The target is a DUF2442 domain-containing protein from Bacteroidota.

Target sequence: MEKAYNIDSVLITDEHLILVIDNQEYKFLLSDISEKLSRASDMERNDFRISPSGYGIHWRLLDEDISLNGLFSKSR

Starting nanobody, numbered sequentially along the chain: QVQLQESGGGLVQAGGSLKLSCTASGLTSSLQTMGWFRQIARKKREFVASIIIGNGDTNYLDSVKGRFIISRDDAKNTLYLQMNSLKPEDTAVYYCAASSRYITKPKERLFNYWGQGTQVTVSS

A model of the two together, with the target as the first chain:
Amino acid sequence: MEKAYNIDSVLITDEHLILVIDNQEYKFLLSDISEKLSRASDMERNDFRISPSGYGIHWRLLDEDISLNGLFSKSR
Amino acid sequence: QVQLQESGGGLVQAGGSLKLSCTASGLTSSLQTMGWFRQIARKKREFVASIIIGNGDTNYLDSVKGRFIISRDDAKNTLYLQMNSLKPEDTAVYYCAASSRYITKPKERLFNYWGQGTQVTVSS
């Protein structure tokens, strides 16, 4: 089942993707979710766009997409 | 570290216009969102407007939509708030704010950096 997420904010560091959704913080280790992001420079990691629908995040310099449903549906 | 400095506040008659400026200095390359908040006397600080650096997407408080325009000059690291059709209810201390977060739903606690504030007084 696909779900749109109402993201409040996105922060990315050299180790983590940090989302705030409905006032709750969710922290994902980059090495677990994307090798491209884990190895990227600060500039590459910080150049991203959140899809208007709320389904994903796209890093244009890396041509990398992360599905929010994929992040929250881990352990399938 | 980011330092924010507001300017452009003052006294203006109702129906008038005023343009606020906020210059950012320091490690500004990490900034993703800038915005304006205001504190009306005896009230909590409230969100006014924000802009995403890079793509220019904006958010506005409903009561200022159509009257206030947020913009940014990337070359000068300067954020602006054009305030038109001012009302006495717009009287407040206006604060510039910035964050390294990409903020789609602006809330005060998501902003890391703050200016000292500039007073806007709308008379009559």
């Amino acid at each position: 089942m696909e779900k749109a997420y109402n993201i409040d904010s996105v922060l990315i560091t050299d180790e983590h993707l940090i989302l705030v959704i409905d006032n709750q913080e969710y922290k994902f280790l980059l090495s677990d979710i994307s090798e491209k992001l884990s190895r990227a420079s600060d500039m590459e990691r910080n150049d991203f766009r959140i899809s208007p629908s709320g389904y994903g995040i796209h890093w244009r310099l890396l041509d990398e997409d992360i599905s929010l449903n994929g992040l929250f549906s881990k352990s399938r | 570290q980011v330092q924010l400095q507001e300017s452009g506040g003052g006294l203006v008659q109702a129906g008038g216009s005023l343009k606020l400026s906020c210059t950012a200095s320091g490690l500004t390359s990490s900034l993703q969102t800038m915005g304006w908040f205001r504190q009306i006397a005896r009230k909590k600080r409230e969100f006014v407007a924000s802009i995403i650096i890079g793509n220019g997407d904006t958010n506005y408080l409903d009561s200022v939509k159509g009257r206030f325009i947020i913009s940014r000059d990337d070359a000068k690291n300067t954020l602006y708030l054009q305030m038109n059709s001012l009302k006495p209810e717009d009287t407040a201390v206006y604060y510039c704010a910035a964050s390294s977060r990409y903020i789609t739903k602006p809330k005060e606690r998501l902003f890391n950096y703050w200016g000292q504030g500039t007073q806007v007084t709308v008379s009559s």

Every structure, and every gain, loss or lack of change in binding described here, was computed rather than measured.

The first mutant changed T to Y at position 104 and K to R at position 107, both in the nanobody's CDR3. T104 had hydrogen-bonded to the backbone of target I7 and D8, while K107 had a salt bridge to D8 and a hydrogen bond to N23. Predicted binding was stronger, and this became the best design so far. Y104 kept the backbone pairing with target D8 and packed against D8, V10 and I50, while R107 preserved the salt bridge. Nanobody R101 also gained a salt bridge to target E25. Covering hydrophobic surface with the ring probably helped, although neither mutation was tested alone.

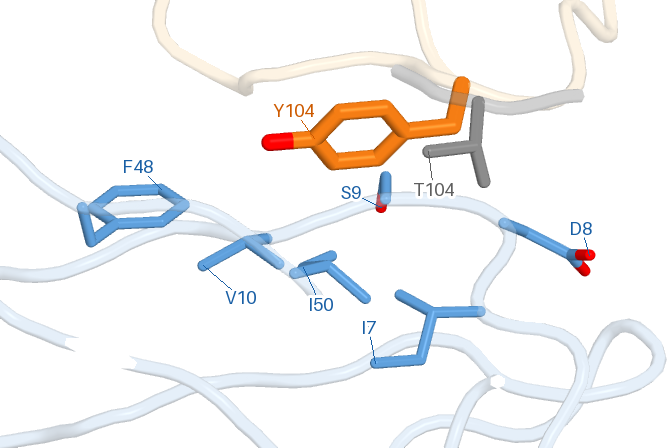
T to Y at position 104 beside target D8, V10 and I50, with the old side chain gray, the new one orange and target residues blue. Each close-up shows one of several predicted models, with close polar atoms joined by dashes; a bond that most other predictions lack is treated as absent in the text.

Next came L to D at position 110, where the CDR3 leucine had only grazed target S9 and V20. The mutation was predicted to impair binding, and the complex could not be modelled reliably. A carboxylate is costly to strip of water and probably sat poorly beside a valine.

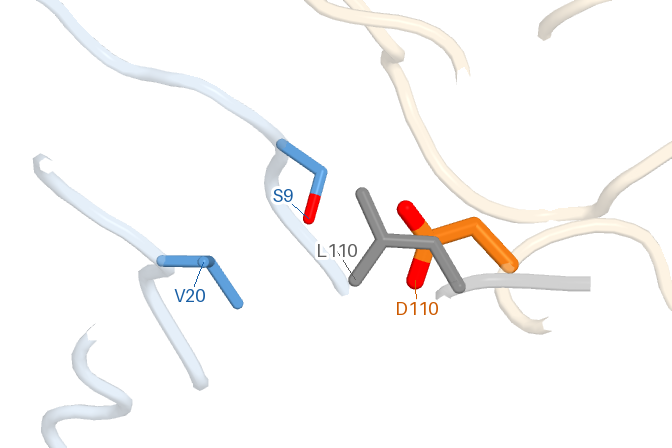
L to D at position 110, with target S9 and V20.

Another mutant combined R to W at position 101 with I to Y at position 103. R101 had rested on target S9 and paired with E25, whereas I103 had merely brushed D8 and S9. Predicted binding was much weaker, with no dependable docked structure. Tryptophan cannot form arginine's salt bridge, and the larger rings may have crowded the target's strand, but the two effects could not be separated.

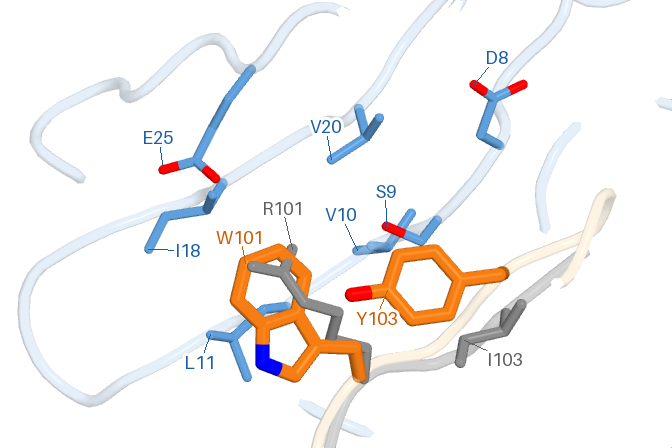
R to W at position 101 and I to Y at position 103, overlaid on the earlier design's pose, with target D8, S9, V10 and E25.

Y to H at position 104 replaced the ring lying against target D8, V10 and I50. This was predicted to impair binding severely and left the nanobody's placement uncertain. The smaller, more polar imidazole probably suited the hydrophobic patch poorly, though that alone would not explain why threonine had been tolerated.

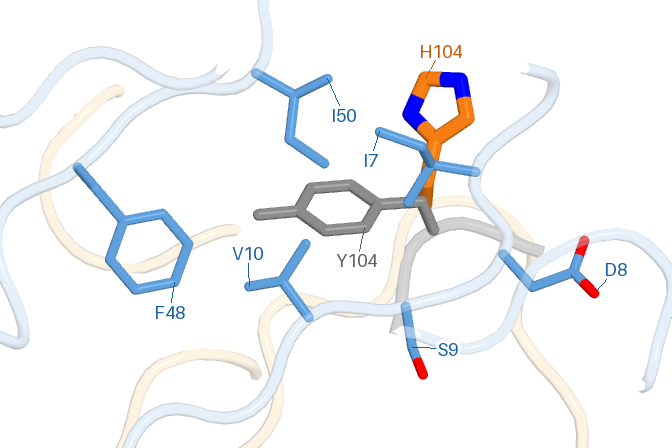
Y to H at position 104, with target D8, V10 and I50.

Q to N at position 32, in CDR1, was paired with I to K at position 103. Q32 had been in faint contact with target N46, and I103 with D8 and S9. Predicted binding fell sharply, and no reliable pose emerged. Such light contacts did not explain the loss; perhaps the β-branched isoleucine had helped hold CDR3 in an extended shape.

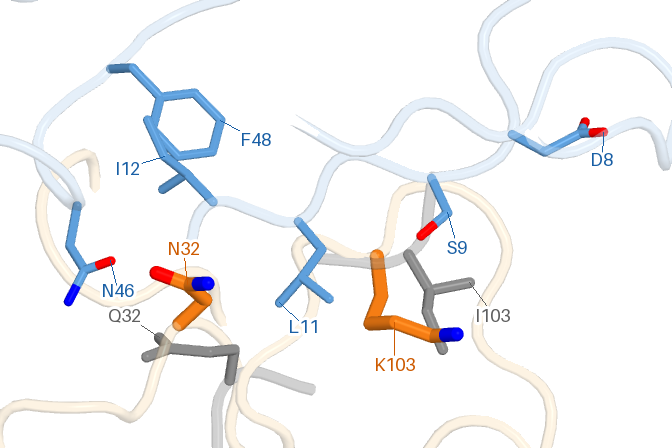
Q to N at position 32 and I to K at position 103, with target D8, S9 and N46.

The leucine near target S9 and V20 was then changed again, L to Q at position 110. Predicted binding was weaker. Q110 hydrogen-bonded to target S9, while nanobody Y102 lost a hydrogen bond to target N46. The new polar contact apparently did not compensate for removing a nonpolar side chain.

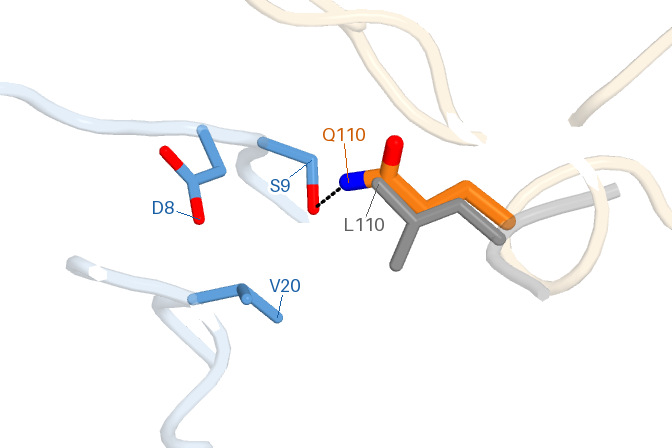
L to Q at position 110, with target D8, S9 and V20.

R to Q at position 107 replaced an arginine that had formed a salt bridge with target D8 and leaned on N23. Predicted binding was essentially unchanged, so arginine stayed. Q107 hydrogen-bonded to both target residues, suggesting that neutral polar contacts could stand in for the charge.

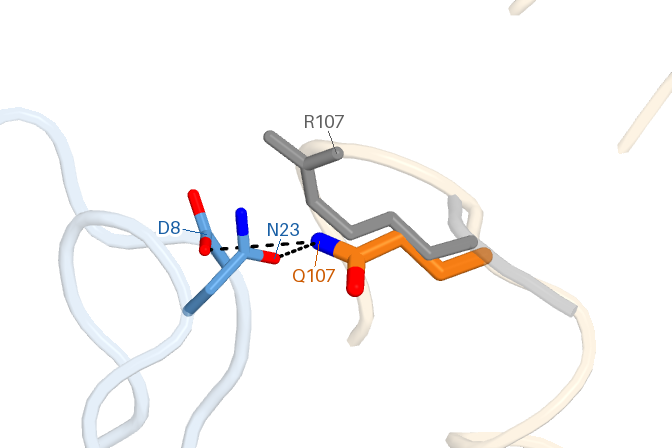
R to Q at position 107, with target D8 and N23.

The following mutant carried S to F at position 100 and R to Y at position 109, both in CDR3. S100 had scarcely reached target L11, and R109 had hydrogen-bonded to the side chain and backbone of N23. Predicted binding held about level, and the pair was not kept. F100 packed on target L11 and Y109 still bonded to N23, but nanobody R107 lost its salt bridge. Gains and losses may have cancelled.

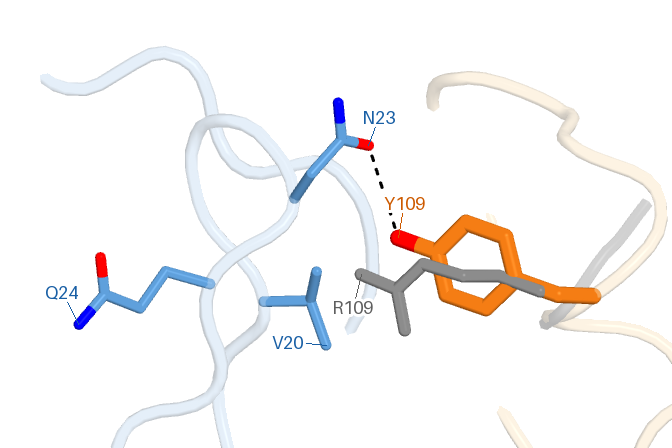
R to Y at position 109, with target V20, N23 and Q24.

R to Q at position 109 and L to N at position 110 together altered the hydrogen bonding to target N23 and the light contact with S9 and V20. The pair was predicted to impair binding greatly, and no trustworthy complex was obtained. Asparagine fitted the pattern of polar residues faring poorly at 110, although the shorter, uncharged Q109 may have contributed.

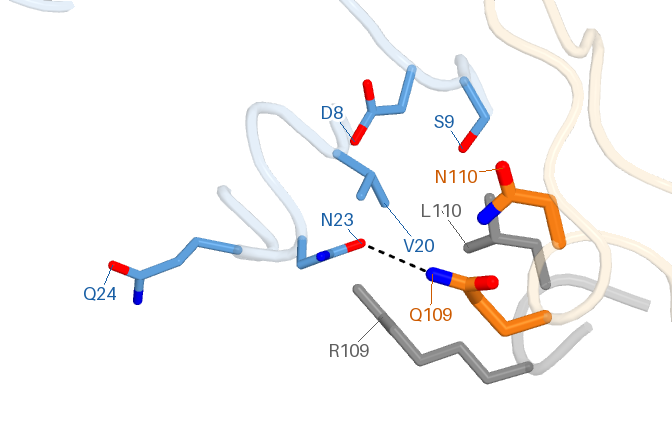
R to Q at position 109 and L to N at position 110, with target S9, V20 and N23.

S to A at position 100, at the fringe of target L11, was combined with Y to H at position 104, over D8, V10 and I50. Predicted binding was far weaker, again without a settled pose. Histidine alone had done the same, so it was the likely cause, and alanine offered no rescue.

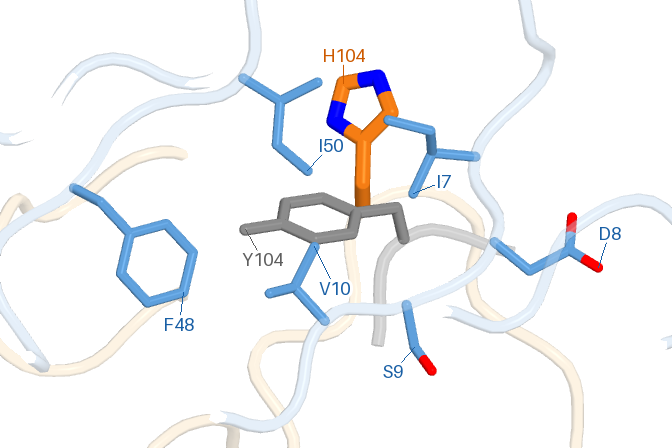
Y to H at position 104, with target I7, D8, V10 and I50.

Next, N to Q at position 55, in CDR2, accompanied K to R at position 105, in CDR3. N55 had no lasting target contact, while K105 had packed on target D8 and paired with its backbone. The mutant was predicted to improve binding and became the best design so far. Q55 reached the backbone of target F48 and packed on R49. R105 retained the backbone pairing and added a salt bridge to D8 and packing on N6, while nanobody L110 settled against target V20. Glutamine's extra length and arginine's broad charged group could each have helped.

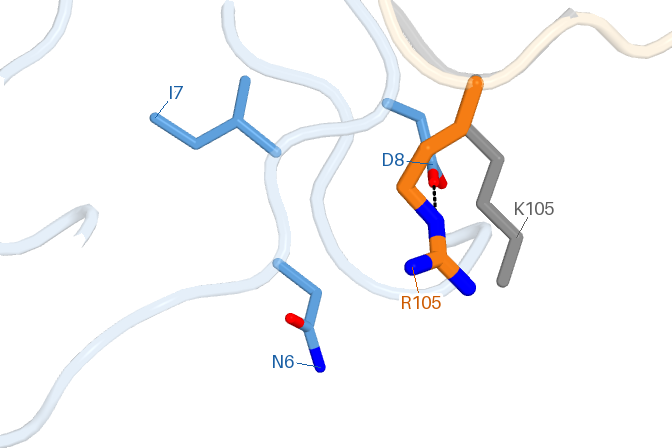
K to R at position 105, with target N6, I7 and D8.

L to F at position 110 enlarged the side chain now resting on target V20. Predicted binding stayed much the same, and leucine was retained. F110 packed on target D8, S9 and V20, suggesting that nonpolar character mattered more here than extra contact.

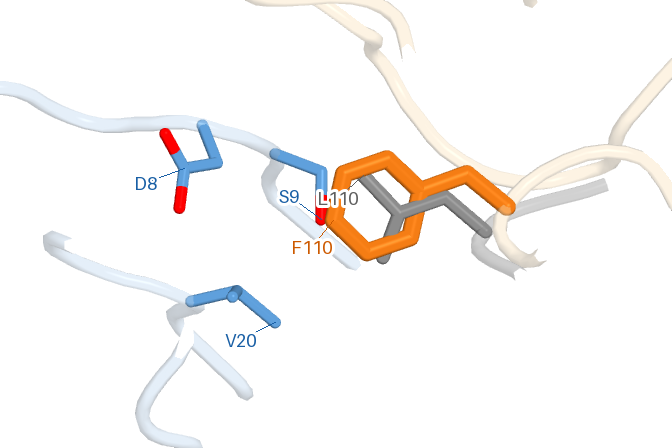
L to F at position 110, with target D8, S9 and V20.

Q to Y at position 55 was tested with S to T at position 100. Q55 had contacted target F48 and R49, and S100 had just skimmed L11. Predicted binding was weaker. Y55 bonded to the backbone of target N46 and F48 but no longer packed on R49, and nanobody Y102 lost its bond to the N46 backbone. T100 remained peripheral. The tyrosines may have competed for space, although threonine's part was unresolved.

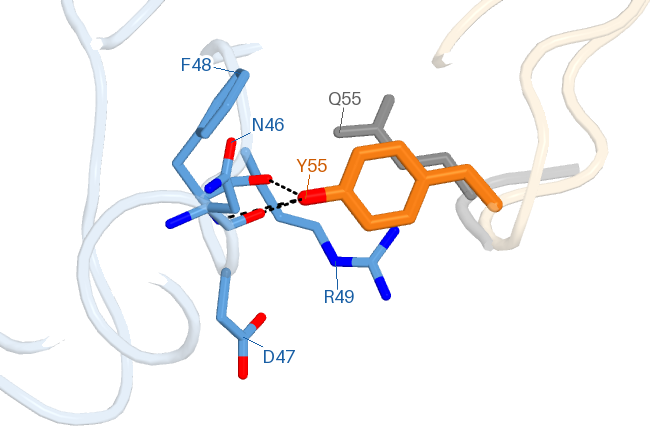
Q to Y at position 55, with target N46, F48 and R49.

Y to E at position 102 came with R to K at position 105. Y102 had paired with the backbone of target V10, packed on N46 and F48, and hydrogen-bonded to N46; R105 had engaged N6 and D8. These mutations were predicted to impair binding. E102 kept the V10 and F48 contacts but lost N46, and K105 kept the D8 salt bridge but lost N6. A charge beside the target's phenylalanine was plausibly unfavorable, though the return to lysine may also have mattered.

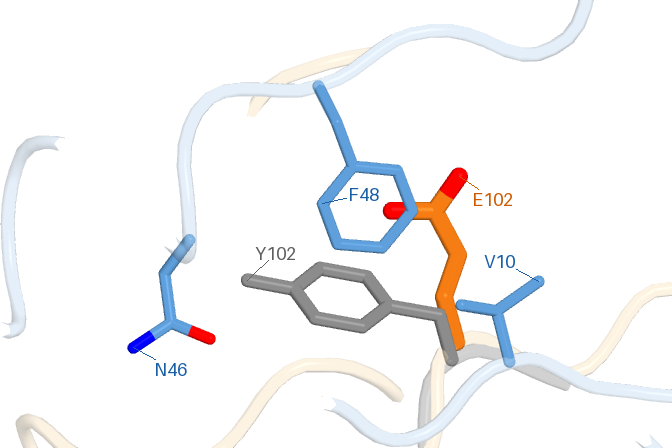
Y to E at position 102, with target V10, N46 and F48.

Y to F at position 102 removed only the hydroxyl from the residue that lay on target F48 and hydrogen-bonded to N46. Predicted binding was stronger, making this the best design so far. F102 kept the backbone pairing with target V10 and the packing on N46 and F48, but gave up the hydrogen bonds to N46. Those bonds may not have repaid the cost of taking the hydroxyl out of water.

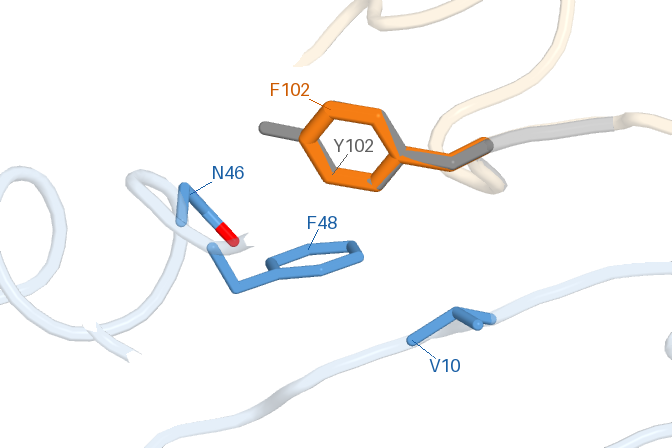
Y to F at position 102, with target V10, N46 and F48.

Y to I at position 104 was joined by R to K at position 107. Y104 had covered target V10 and I50, and R107 had engaged D8 and N23. Predicted binding was weaker. I104 still packed on target I50 but no longer on V10, and nanobody R101 lost its hydrogen bond to target S9. Since K107 kept both partners, reduced hydrophobic coverage seemed the likelier cause.

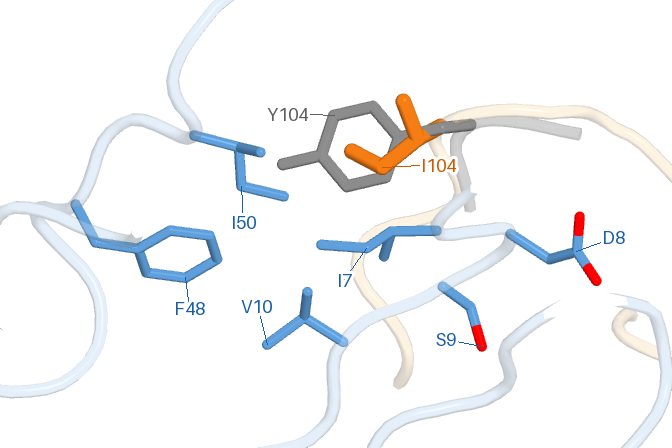
Y to I at position 104, with target D8, V10 and I50.

T to V at position 28 changed a CDR1 residue with no persistent target contact. The effect on predicted binding was neutral, and threonine stayed. Valine did not engage the target either, which probably explained the result.

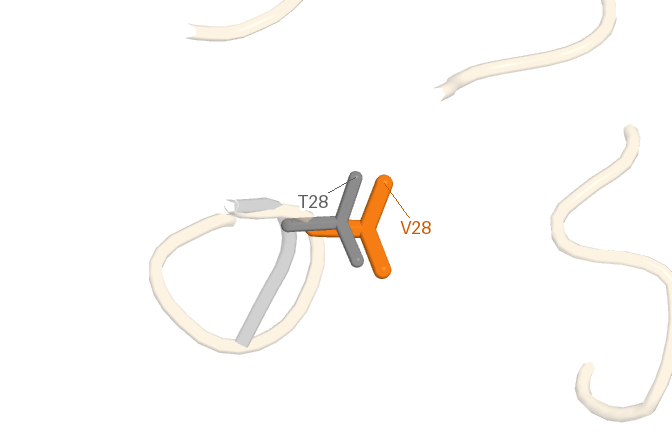
T to V at position 28, with no target residue close enough to be shown.

The best design overall carried Q55, F102, Y104, R105 and R107, and its predicted binding was much stronger than that of the starting nanobody.

Final sequence: QVQLQESGGGLVQAGGSLKLSCTASGLTSSLQTMGWFRQIARKKREFVASIIIGQGDTNYLDSVKGRFIISRDDAKNTLYLQMNSLKPEDTAVYYCAASSRFIYRPRERLFNYWGQGTQVTVSS

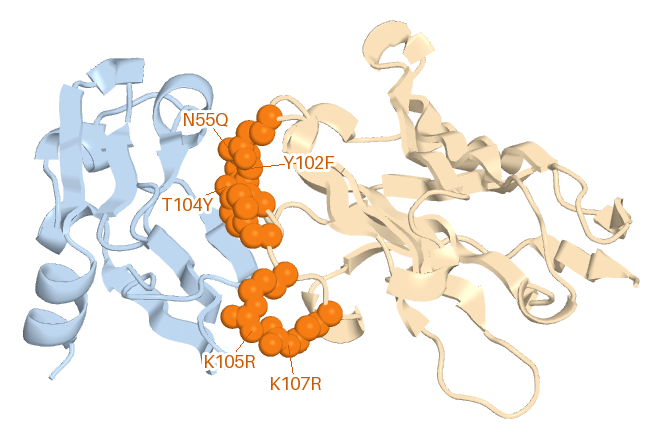
The final complex, with the target pale blue, the nanobody pale orange and side chains that differed from the start as orange spheres.

The final interface was modelled with confidence and rested on CDR3; the earlier contacts of nanobody Q55 were no longer evident. The predictions favored a loop that paired backbone to backbone with the target's strand, through positions 102 and 104 to V10 and D8, with position 105 also bonding to D8. They favored phenylalanine at 102 against target F48 and tyrosine at 104 over V10 and I50. Around this core, they favored long polar side chains: nanobody R101 toward target E25, R105 toward D8 and D22, arginine or glutamine at 107 toward D8 and N23, and a hydrogen-bonding residue at 109 toward N23. Position 110 suited leucine or phenylalanine against target V20. The clearest things to avoid were histidine at 104 and polar or charged residues at 110, while paired mutations also counselled caution about replacing R101 or I103, or placing a charge at 102.